# Reading a nanobody interface with D-aminoacyl-tRNA deacylase

The target was D-aminoacyl-tRNA deacylase from Acaryochloris marina.

Target sequence: MRIILQRVNESRVEVAGQIIGRIEKGLNLLVGITPSDTDQEVAWMARKCLELRIFPDQSGKLSQSVQDIEGGLLVISQFTLYGDCRKGRRPSFDKAAPGAMAEQIYEQFVTKLRASGLQVETGQFGAMMNVYIENDGPVTLILEREAESER

Starting nanobody, numbered sequentially along the chain: EVQVVESGGGLVQPGGSLRLSCAASGFAISDTRYTLGWYRQAPGNQHERVAIISTKGKIRYPDSVKGRFTISRDNAKNTGYLQMNSLKSEDTAVYYCATAYLEPGSVPEIYWGQGTQVTVSS

Predicted starting complex, target first:
Amino acid sequence: MRIILQRVNESRVEVAGQIIGRIEKGLNLLVGITPSDTDQEVAWMARKCLELRIFPDQSGKLSQSVQDIEGGLLVISQFTLYGDCRKGRRPSFDKAAPGAMAEQIYEQFVTKLRASGLQVETGQFGAMMNVYIENDGPVTLILEREAESER
Amino acid sequence: EVQVVESGGGLVQPGGSLRLSCAASGFAISDTRYTLGWYRQAPGNQHERVAIISTKGKIRYPDSVKGRFTISRDNAKNTGYLQMNSLKSEDTAVYYCATAYLEPGSVPEIYWGQGTQVTVSS
């Protein structure tokens, strides 16, 4: 499971010119799913997204999580995070989970985030989307957790 | 053992009201380490969160039910509630109560009820 996590002042997703998900201050999450992902990878990733301390306190120290600030989460499926660009000019996506499997695992991840009680907005899985990201900082983190590769 | 059990589902006419109950056991519903949420699922659809109380007591509703649904708790009875007013046919679904334990450094655990059917039809 791979996530590009970005701290944002605001973020939104549009499909066919319509806003279908929008947050103010919080995290934009681009989510890639691989066939080996299980509930363990989903749970680990949900915990990391909720608990990472990347928001400033009153003194400017990065001591607060998205939970601490009651921020929003915009969760966007992005299979291209499993793009392999090491060979030739054409990316390979062989490590990305198939559409139906990816959708099921993505929904489990969104459900775990929603259980936190935060605002959680999503795009439309498998649609062509315009994602508008006002990165705050910038702050961008690459999160990766895969079965057996970490053990 | 942490458990939640829903009750109060049934058949109701459009424009009617219904109150769902969520009996909690194995934890105090007033314990701020736990969220309390209501979710619904219609056939062929994903789970939709229709109400939540966060660990900080923040209450959230989606636009689809805002102004019609109210989540609450009765600490003396260790029970949560979902008051559903002005019901529409689109509200027909299985409704689930859920609680999530959010202790820092722990994997979030979600405890689901069995579900209760709500049917809105003329």
């Amino acid at each position: 499971m791979r996530i590009i996590l970005q701290r944002v002042n605001e973020s939104r997703v549009e499909v066919a010119g319509q806003i279908i998900g929008r947050i103010e201050k919080g995290l934009n999450l681009l989510v890639g799913i691989t066939p080996s992902d299980t509930d363990q990878e989903v749970a680990w990733m949900a915990r990391k997204c909720l608990e990472l301390r990347i928001f400033p306190d009153q003194s400017g120290k990065l001591s607060q999580s998205v939970q601490d600030i009651e921020g929003g989460l915009l969760v966007i499926s992005q299979f291209t995070l499993y793009g392999d660009c090491r060979k030739g000019r054409r990316p390979s996506f062989d490590k990305a989970a198939p559409g139906a499997m990816a959708e099921q695992i993505y929904e489990q991840f969104v459900t775990k985030l929603r259980a936190s009680g935060l605002q959680v907005e999503t795009g439309q899985f498998g649609a062509m989307m315009n994602v508008y990201i006002e990165n705050d900082g910038p702050v961008t983190l690459i999160l990766e957790r895969e079965a057996e590769s970490e053990r | 053992e942490v458990q939640v059990v829903e009750s109060g589902g049934g058949l109701v006419q459009p424009g009617g009201s219904l109150r769902l109950s969520c009996a909690a056991s194995g934890f105090a519903i007033s314990d701020t380490r736990y969220t309390l949420g209501w979710y619904r699922q219609a056939p062929g659809n994903q789970h939709e969160r229709v109400a939540i109380i966060s660990t900080k007591g923040k209450i959230r509703y989606p636009d689809s039910v805002k102004g019609r649904f109210t989540i609450s708790r009765d600490n003396a009875k260790n029970t949560g509630y979902l008051q559903m007013n002005s019901l529409k046919s689109e509200d027909t679904a299985v409704y689930y109560c859920a609680t999530a334990y959010l202790e820092p450094g722990s994997v979030p655990e979600i405890y689901w009820g069995q579900g209760t059917q709500v049917t809105v039809s003329s």

All structures and changes in binding described here were predicted by a computational model, and none was measured.

## CDR2 near the target's E70

The first candidate carried the swap K56N. Put simply, it was predicted to stick far less tightly than its parent, the starting design. Binder K56 had hydrogen-bonded to the target's D68 backbone and rested against E70. With asparagine, the model could not place the binder reliably. The shorter, uncharged side chain may have lacked the reach this acidic patch needed.

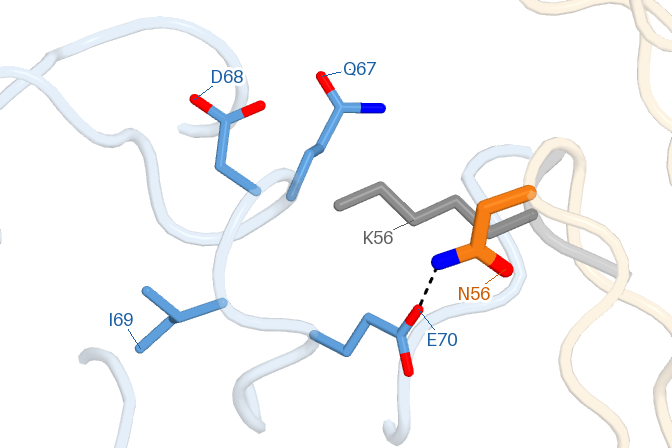
K56N near target Q67, D68, I69 and E70, with the old side chain gray, the new one orange and target residues blue. Dashes in these pictures mark polar contacts in a single prediction; the text goes by what most predictions agree on, which may be fewer bonds.

For K56Y, the binding outlook was likely negative, by a wide margin. Again, no dependable arrangement emerged. Tyrosine is large and can donate a hydrogen bond, so lysine's flexibility or positive charge probably mattered more than size alone.

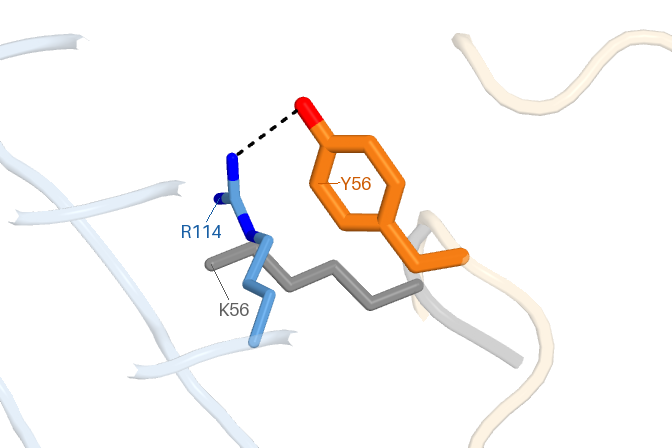
K56Y with target R114, the old binder laid onto the new pose.

Per the model, R60K probably impaired recognition of the target severely. Binder R60 had formed a salt bridge with target E70, hydrogen-bonded to the G117 backbone and leaned on L118. The lysine complex was too uncertain to read. Since the charge was preserved, the likely missing feature was arginine's broad guanidinium group, which can engage several partners at once.

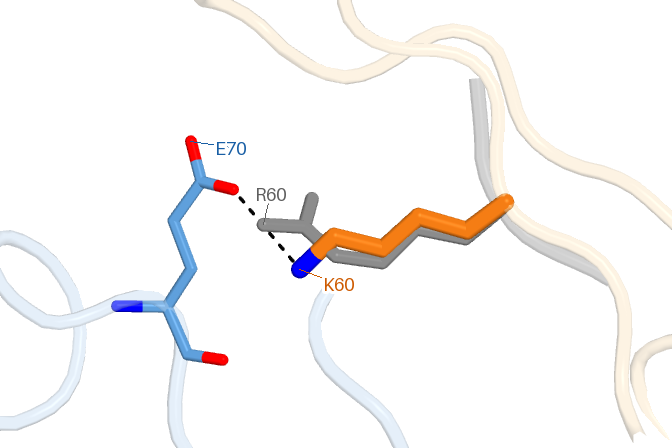
R60K with target E70, the old binder superimposed on the new pose.

## CDR3 and CDR2 against the target's helices and G117 loop

My read on V107L was a probable large loss in affinity. Binder V107, in CDR3, had sat against target A43, and the leucine version had no trustworthy placement. Leucine is also hydrophobic but branches farther from the backbone, a shape that may have fitted this version of the loop poorly.

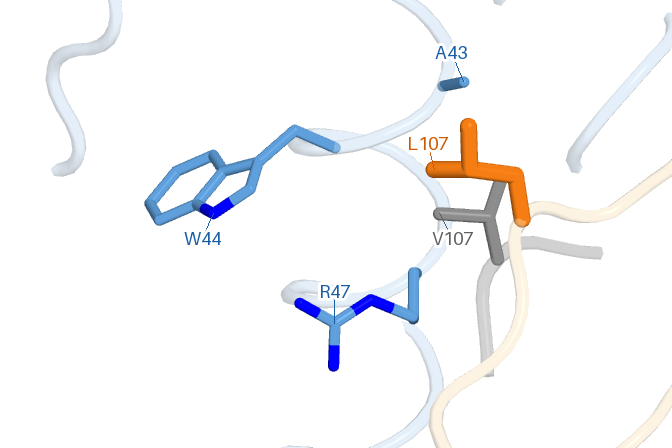
V107L beside target A43, W44 and R47.

S54T likely made a poorer binder than the parent. Binder S54, in CDR2, had lain against target G117, whereas threonine left the docking uncertain. Glycine lets neighbors approach the backbone closely, so even one added methyl group may have crowded the spot.

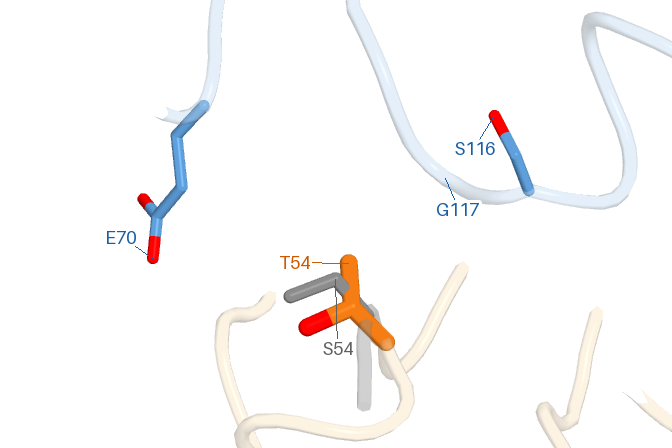
S54T beside target E70, S116 and G117.

Relative to the parent, P108I was predicted to favor complex formation strongly. Binder P108 had rested on target R47. Isoleucine instead touched target A46 and made a hydrogen bond through its own backbone to target K112. Replacing proline frees the backbone and restores its amide hydrogen, which may have let CDR3 settle differently. This candidate became the parent.

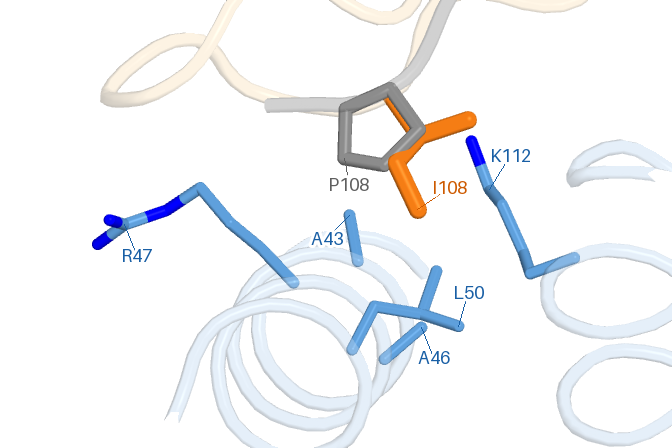
P108I among target A43, A46, R47, L50 and K112.

Put simply, V107Y was expected to leave the binder sticking about as before. Binder V107 now only grazed target A43 and R47, while tyrosine lay against both and against W44. Binder Q46 also gained a hydrogen bond to target E103. However, binder K56 and I108 lost their packing against target E70 and A46, respectively. The gains and losses may have cancelled, and the parent kept valine.

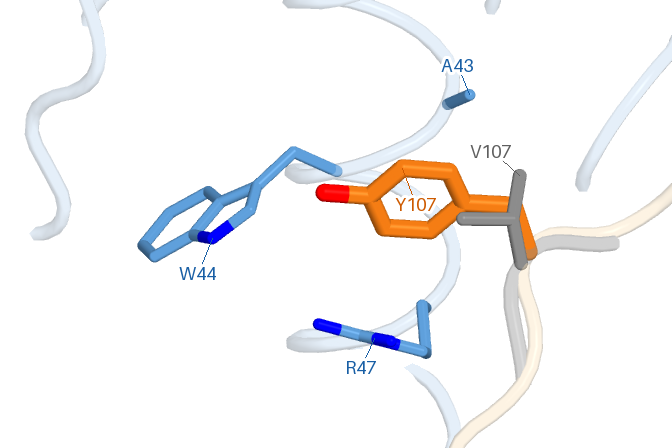
V107Y beside target A43, W44 and R47.

The binding outlook for L102G was likely negative. Binder L102 had covered target S116, but glycine held no lasting contact. Binder I108 also came away from target A46, and binder I110 from target K112. The leucine therefore seemed to brace the rest of CDR3 as well as supply a contact of its own.

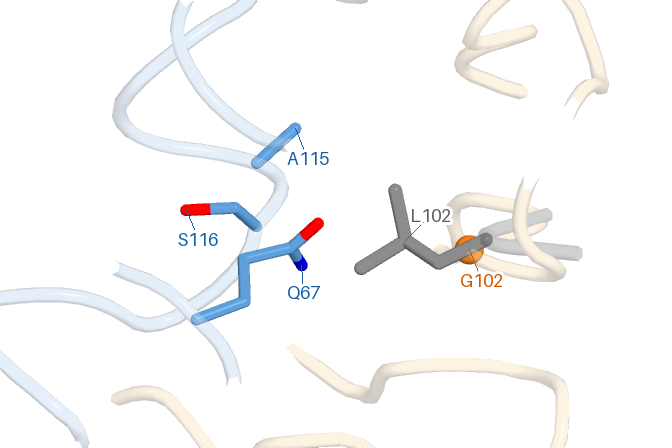
L102G near target Q67, A115 and S116.

According to the model, I52N probably did great harm to target recognition. Binder I52, in CDR2, had pressed against target G117, and the asparagine version found no convincing fit. A polar amide is costly to bury without hydrogen-bond partners, which could explain the preference for a hydrophobic side chain.

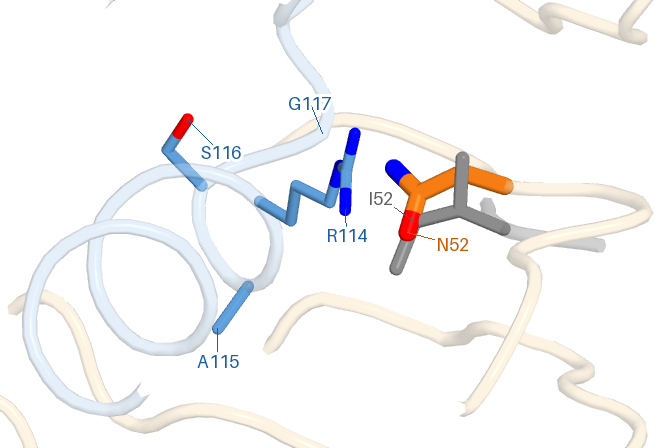
I52N near target R114, A115, S116 and G117.

## CDR3 around the target's R47, E51 and K112

I read S106V as a probable slight gain in affinity. Binder S106 had only brushed target R47 and E51, and valine did the same, so the contacts did not explain the difference. The swap joined P108I in the parent.

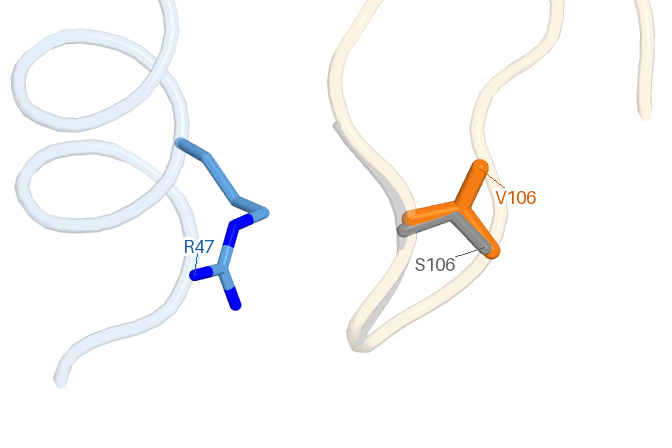
S106V beside target R47.

With I108E, the binder was likely poorer than the parent. Glutamate kept both the backbone hydrogen bond and the packing with target K112, but formed no salt bridge to it. Elsewhere, binder R49 lost its packing against target R114, and binder I110 against target T111. A charge at this position may have unsettled the wider fit, even with an opposite charge nearby.

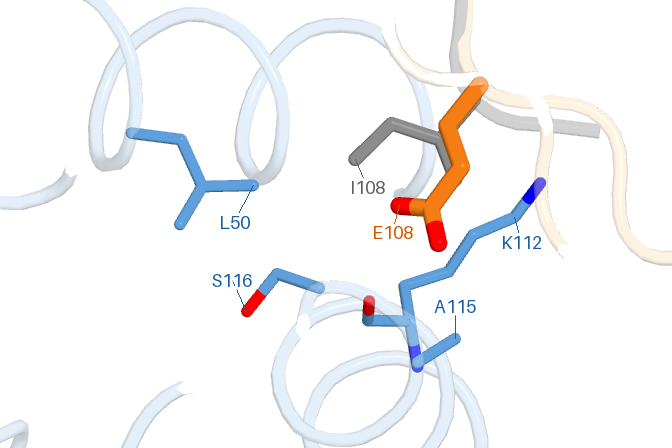
I108E among target L50, K112, A115 and S116.

Compared with the parent, P104G seemed in the model to favor complex formation. Binder P104 had scarcely reached target E51, and glycine made no persistent contact, but its surroundings changed. Binder K56 gained a salt bridge to target E70, binder V106 settled against target R47, and the backbone hydrogen bond from binder G105 to target E51 gave way to one with Q67. Two other hydrogen bonds disappeared, from binder T35 to target A115 and from binder I108 to target K112. Glycine's flexibility plausibly allowed a better overall seating. The parent now carried P108I+S106V+P104G.

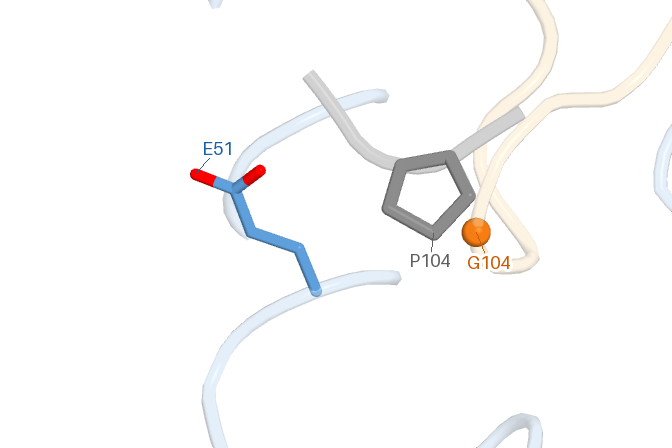
P104G near target E51.

## The CDRs around the target's A115 and E70

Put simply, T35V was predicted to make the binder stick far less tightly. Binder T35, in CDR1, only skimmed target A115 in this parent, yet valine left no credible complex. That faint contact did not account for so large an effect. The two side chains have similar shapes, so threonine's hydroxyl may have supported the binder's local structure.

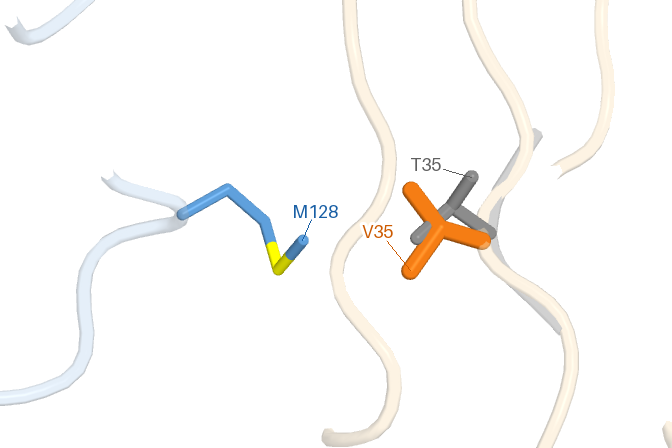
T35V with target M128, the old binder laid onto the new pose.

K56Y was tried again on the current parent, and its predicted binding outlook was strongly negative. Binder K56 by now hydrogen-bonded to the target's Q67 backbone, and it both lay against target E70 and formed a salt bridge with it. Tyrosine, which cannot supply that charge, again gave no reliable placement. The changes in CDR3 had apparently made this position no more tolerant.

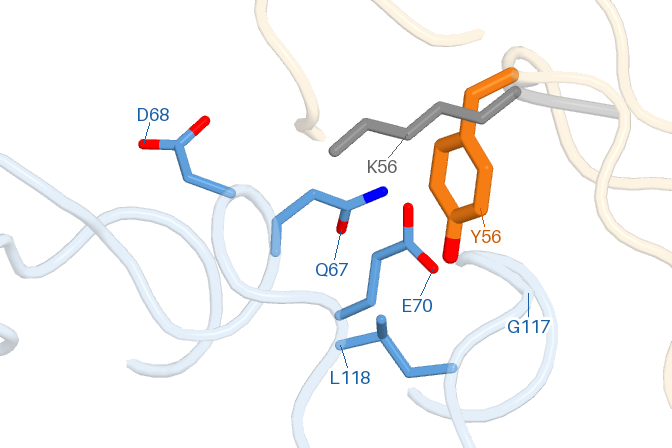
K56Y near target Q67, D68, E70, G117 and L118.

Per the model, V107W probably impaired recognition severely. In this parent, binder V107 nestled against target K112, A115 and S116, and tryptophan left the binding arrangement unresolved. Its double ring may have been too large for that setting. Size alone was no general rule, however: tyrosine had been tolerated on one earlier parent and the smaller leucine had not on another, suggesting that the loop's context mattered.

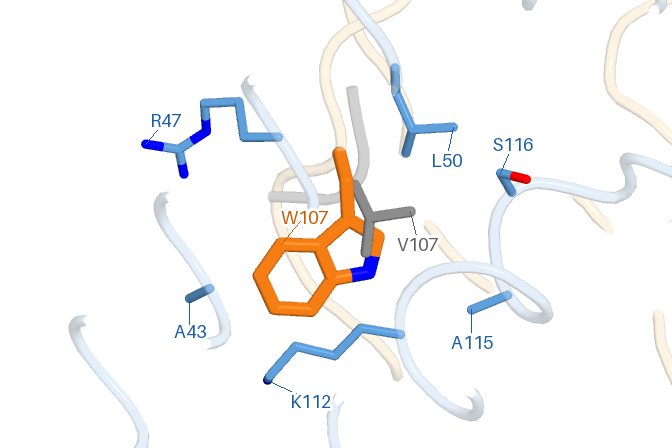
V107W among target A43, R47, L50, K112, A115 and S116.

My read on I59L was probably no real difference in predicted affinity. Neither side chain at this CDR2 position stayed in touch with the target. Binder T35 regained its hydrogen bond to the target's A115 backbone and binder S54 met target G117, while binder K56 lost its salt bridge to target E70. These indirect shifts appeared to balance, and the swap was not kept.

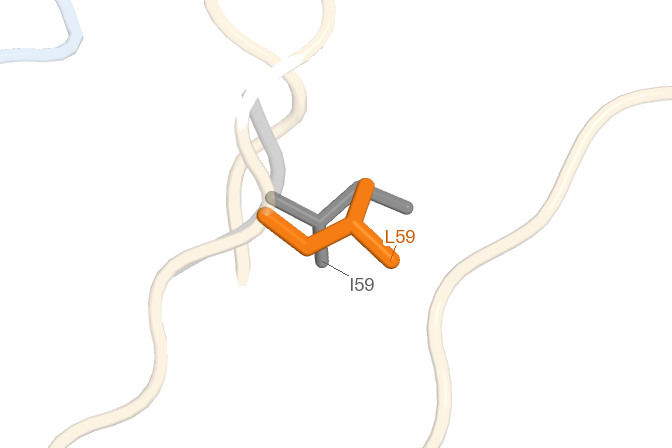
I59L, with no target residue close enough to be drawn.

K56H likely made a far poorer binder than the parent. Histidine still lay against target E70 and hydrogen-bonded to it, but lysine's salt bridge and its bond to the target's Q67 backbone were gone. Binder V107 also lost target K112. New packing of binder Q46, S54 and K58 against target Q104, G117 and E70, respectively, did not compensate. Histidine is shorter and usually neutral, so this result, like those for asparagine and tyrosine, pointed to a need for a long, flexible, positive side chain.

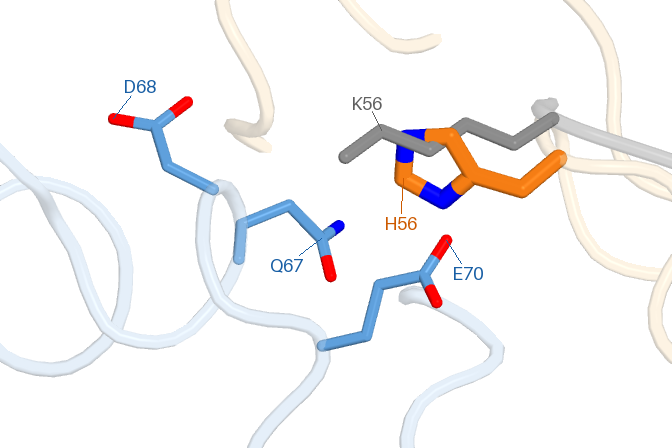
K56H beside target Q67, D68 and E70.

Relative to the parent, A28L seemed to leave predicted complex formation unaffected. Neither alanine nor leucine at this CDR1 position held a contact with the target, so the extra hydrophobic surface presumably had nothing to engage. The parent stayed as it was.

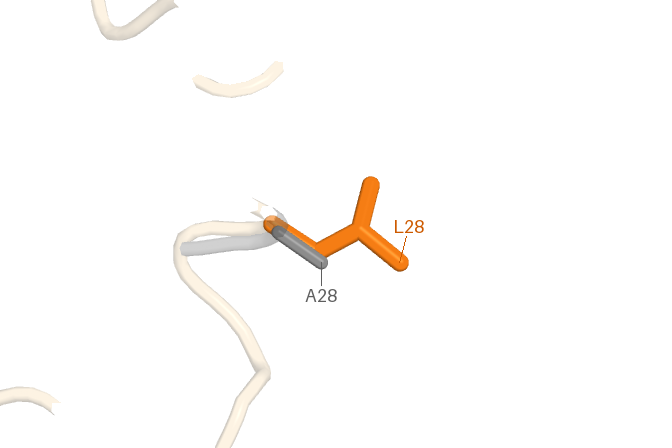
A28L, with no target residue near enough to appear.

Put simply, A100Y was expected to make the binder stick much less tightly. Binder A100, in CDR3, had sat against target A115, and with tyrosine the model reached no assured fit. Two alanines in contact leave little space, so an aromatic ring probably forced the surfaces apart.

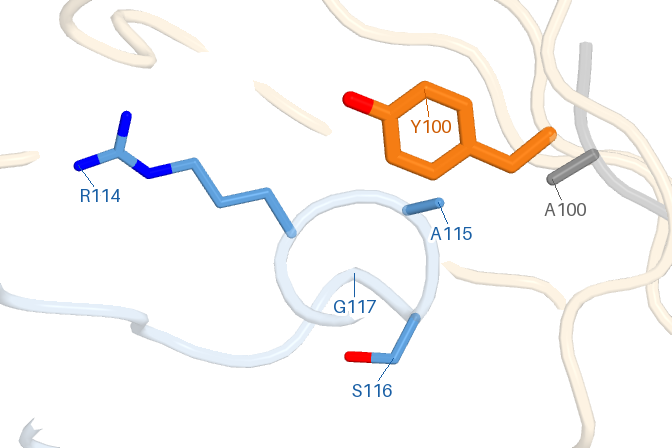
A100Y near target R114, A115, S116 and G117.

## The interface as a whole

The best design carried P104G+S106V+P108I, all in CDR3. It was predicted to bind far better than the starting nanobody, and its interface was modelled with confidence.

Final sequence: EVQVVESGGGLVQPGGSLRLSCAASGFAISDTRYTLGWYRQAPGNQHERVAIISTKGKIRYPDSVKGRFTISRDNAKNTGYLQMNSLKSEDTAVYYCATAYLEGGVVIEIYWGQGTQVTVSS

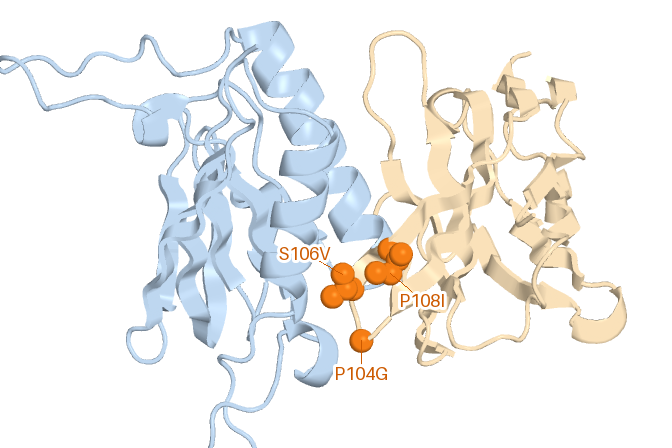
The whole final complex, with the target pale blue, the binder pale orange and the side chains that differ from the start as orange spheres.

The predictions favored long, positive side chains in CDR2. Binder K56 paired with target E70 and bonded to the Q67 backbone, while binder R60 bonded to the target's G117 backbone and lay along L118 and Q119. Every replacement tried at these positions fared far worse, even lysine for arginine.

Along the target's stretch from T111 to G117, they favored closely fitted hydrophobic side chains: binder I52 on target G117, A100 on A115, L102 on S116, and V107 and I110 on K112 and A115. Small hydroxyl-bearing residues were preferred at binder T35 and S54. The binder's framework also took part, with Q46 on target E107, R49 bonding to the target's R114 and L118 backbones, and W112 on target T111, although no swap tested those positions.

In CDR3, the predictions favored replacing the prolines, with isoleucine at 108 and glycine at 104, and slightly preferred valine at 106. Neither I108 nor G104 held a steady target contact in the best design, so their benefit probably came through loop shape. The changes to avoid, by these predictions, were added bulk at binder positions 54 and 100, a polar amide at 52, negative charge at 108, and loss of the T35 hydroxyl or the L102 side chain. At binder position 107, none of the larger side chains tried improved on valine.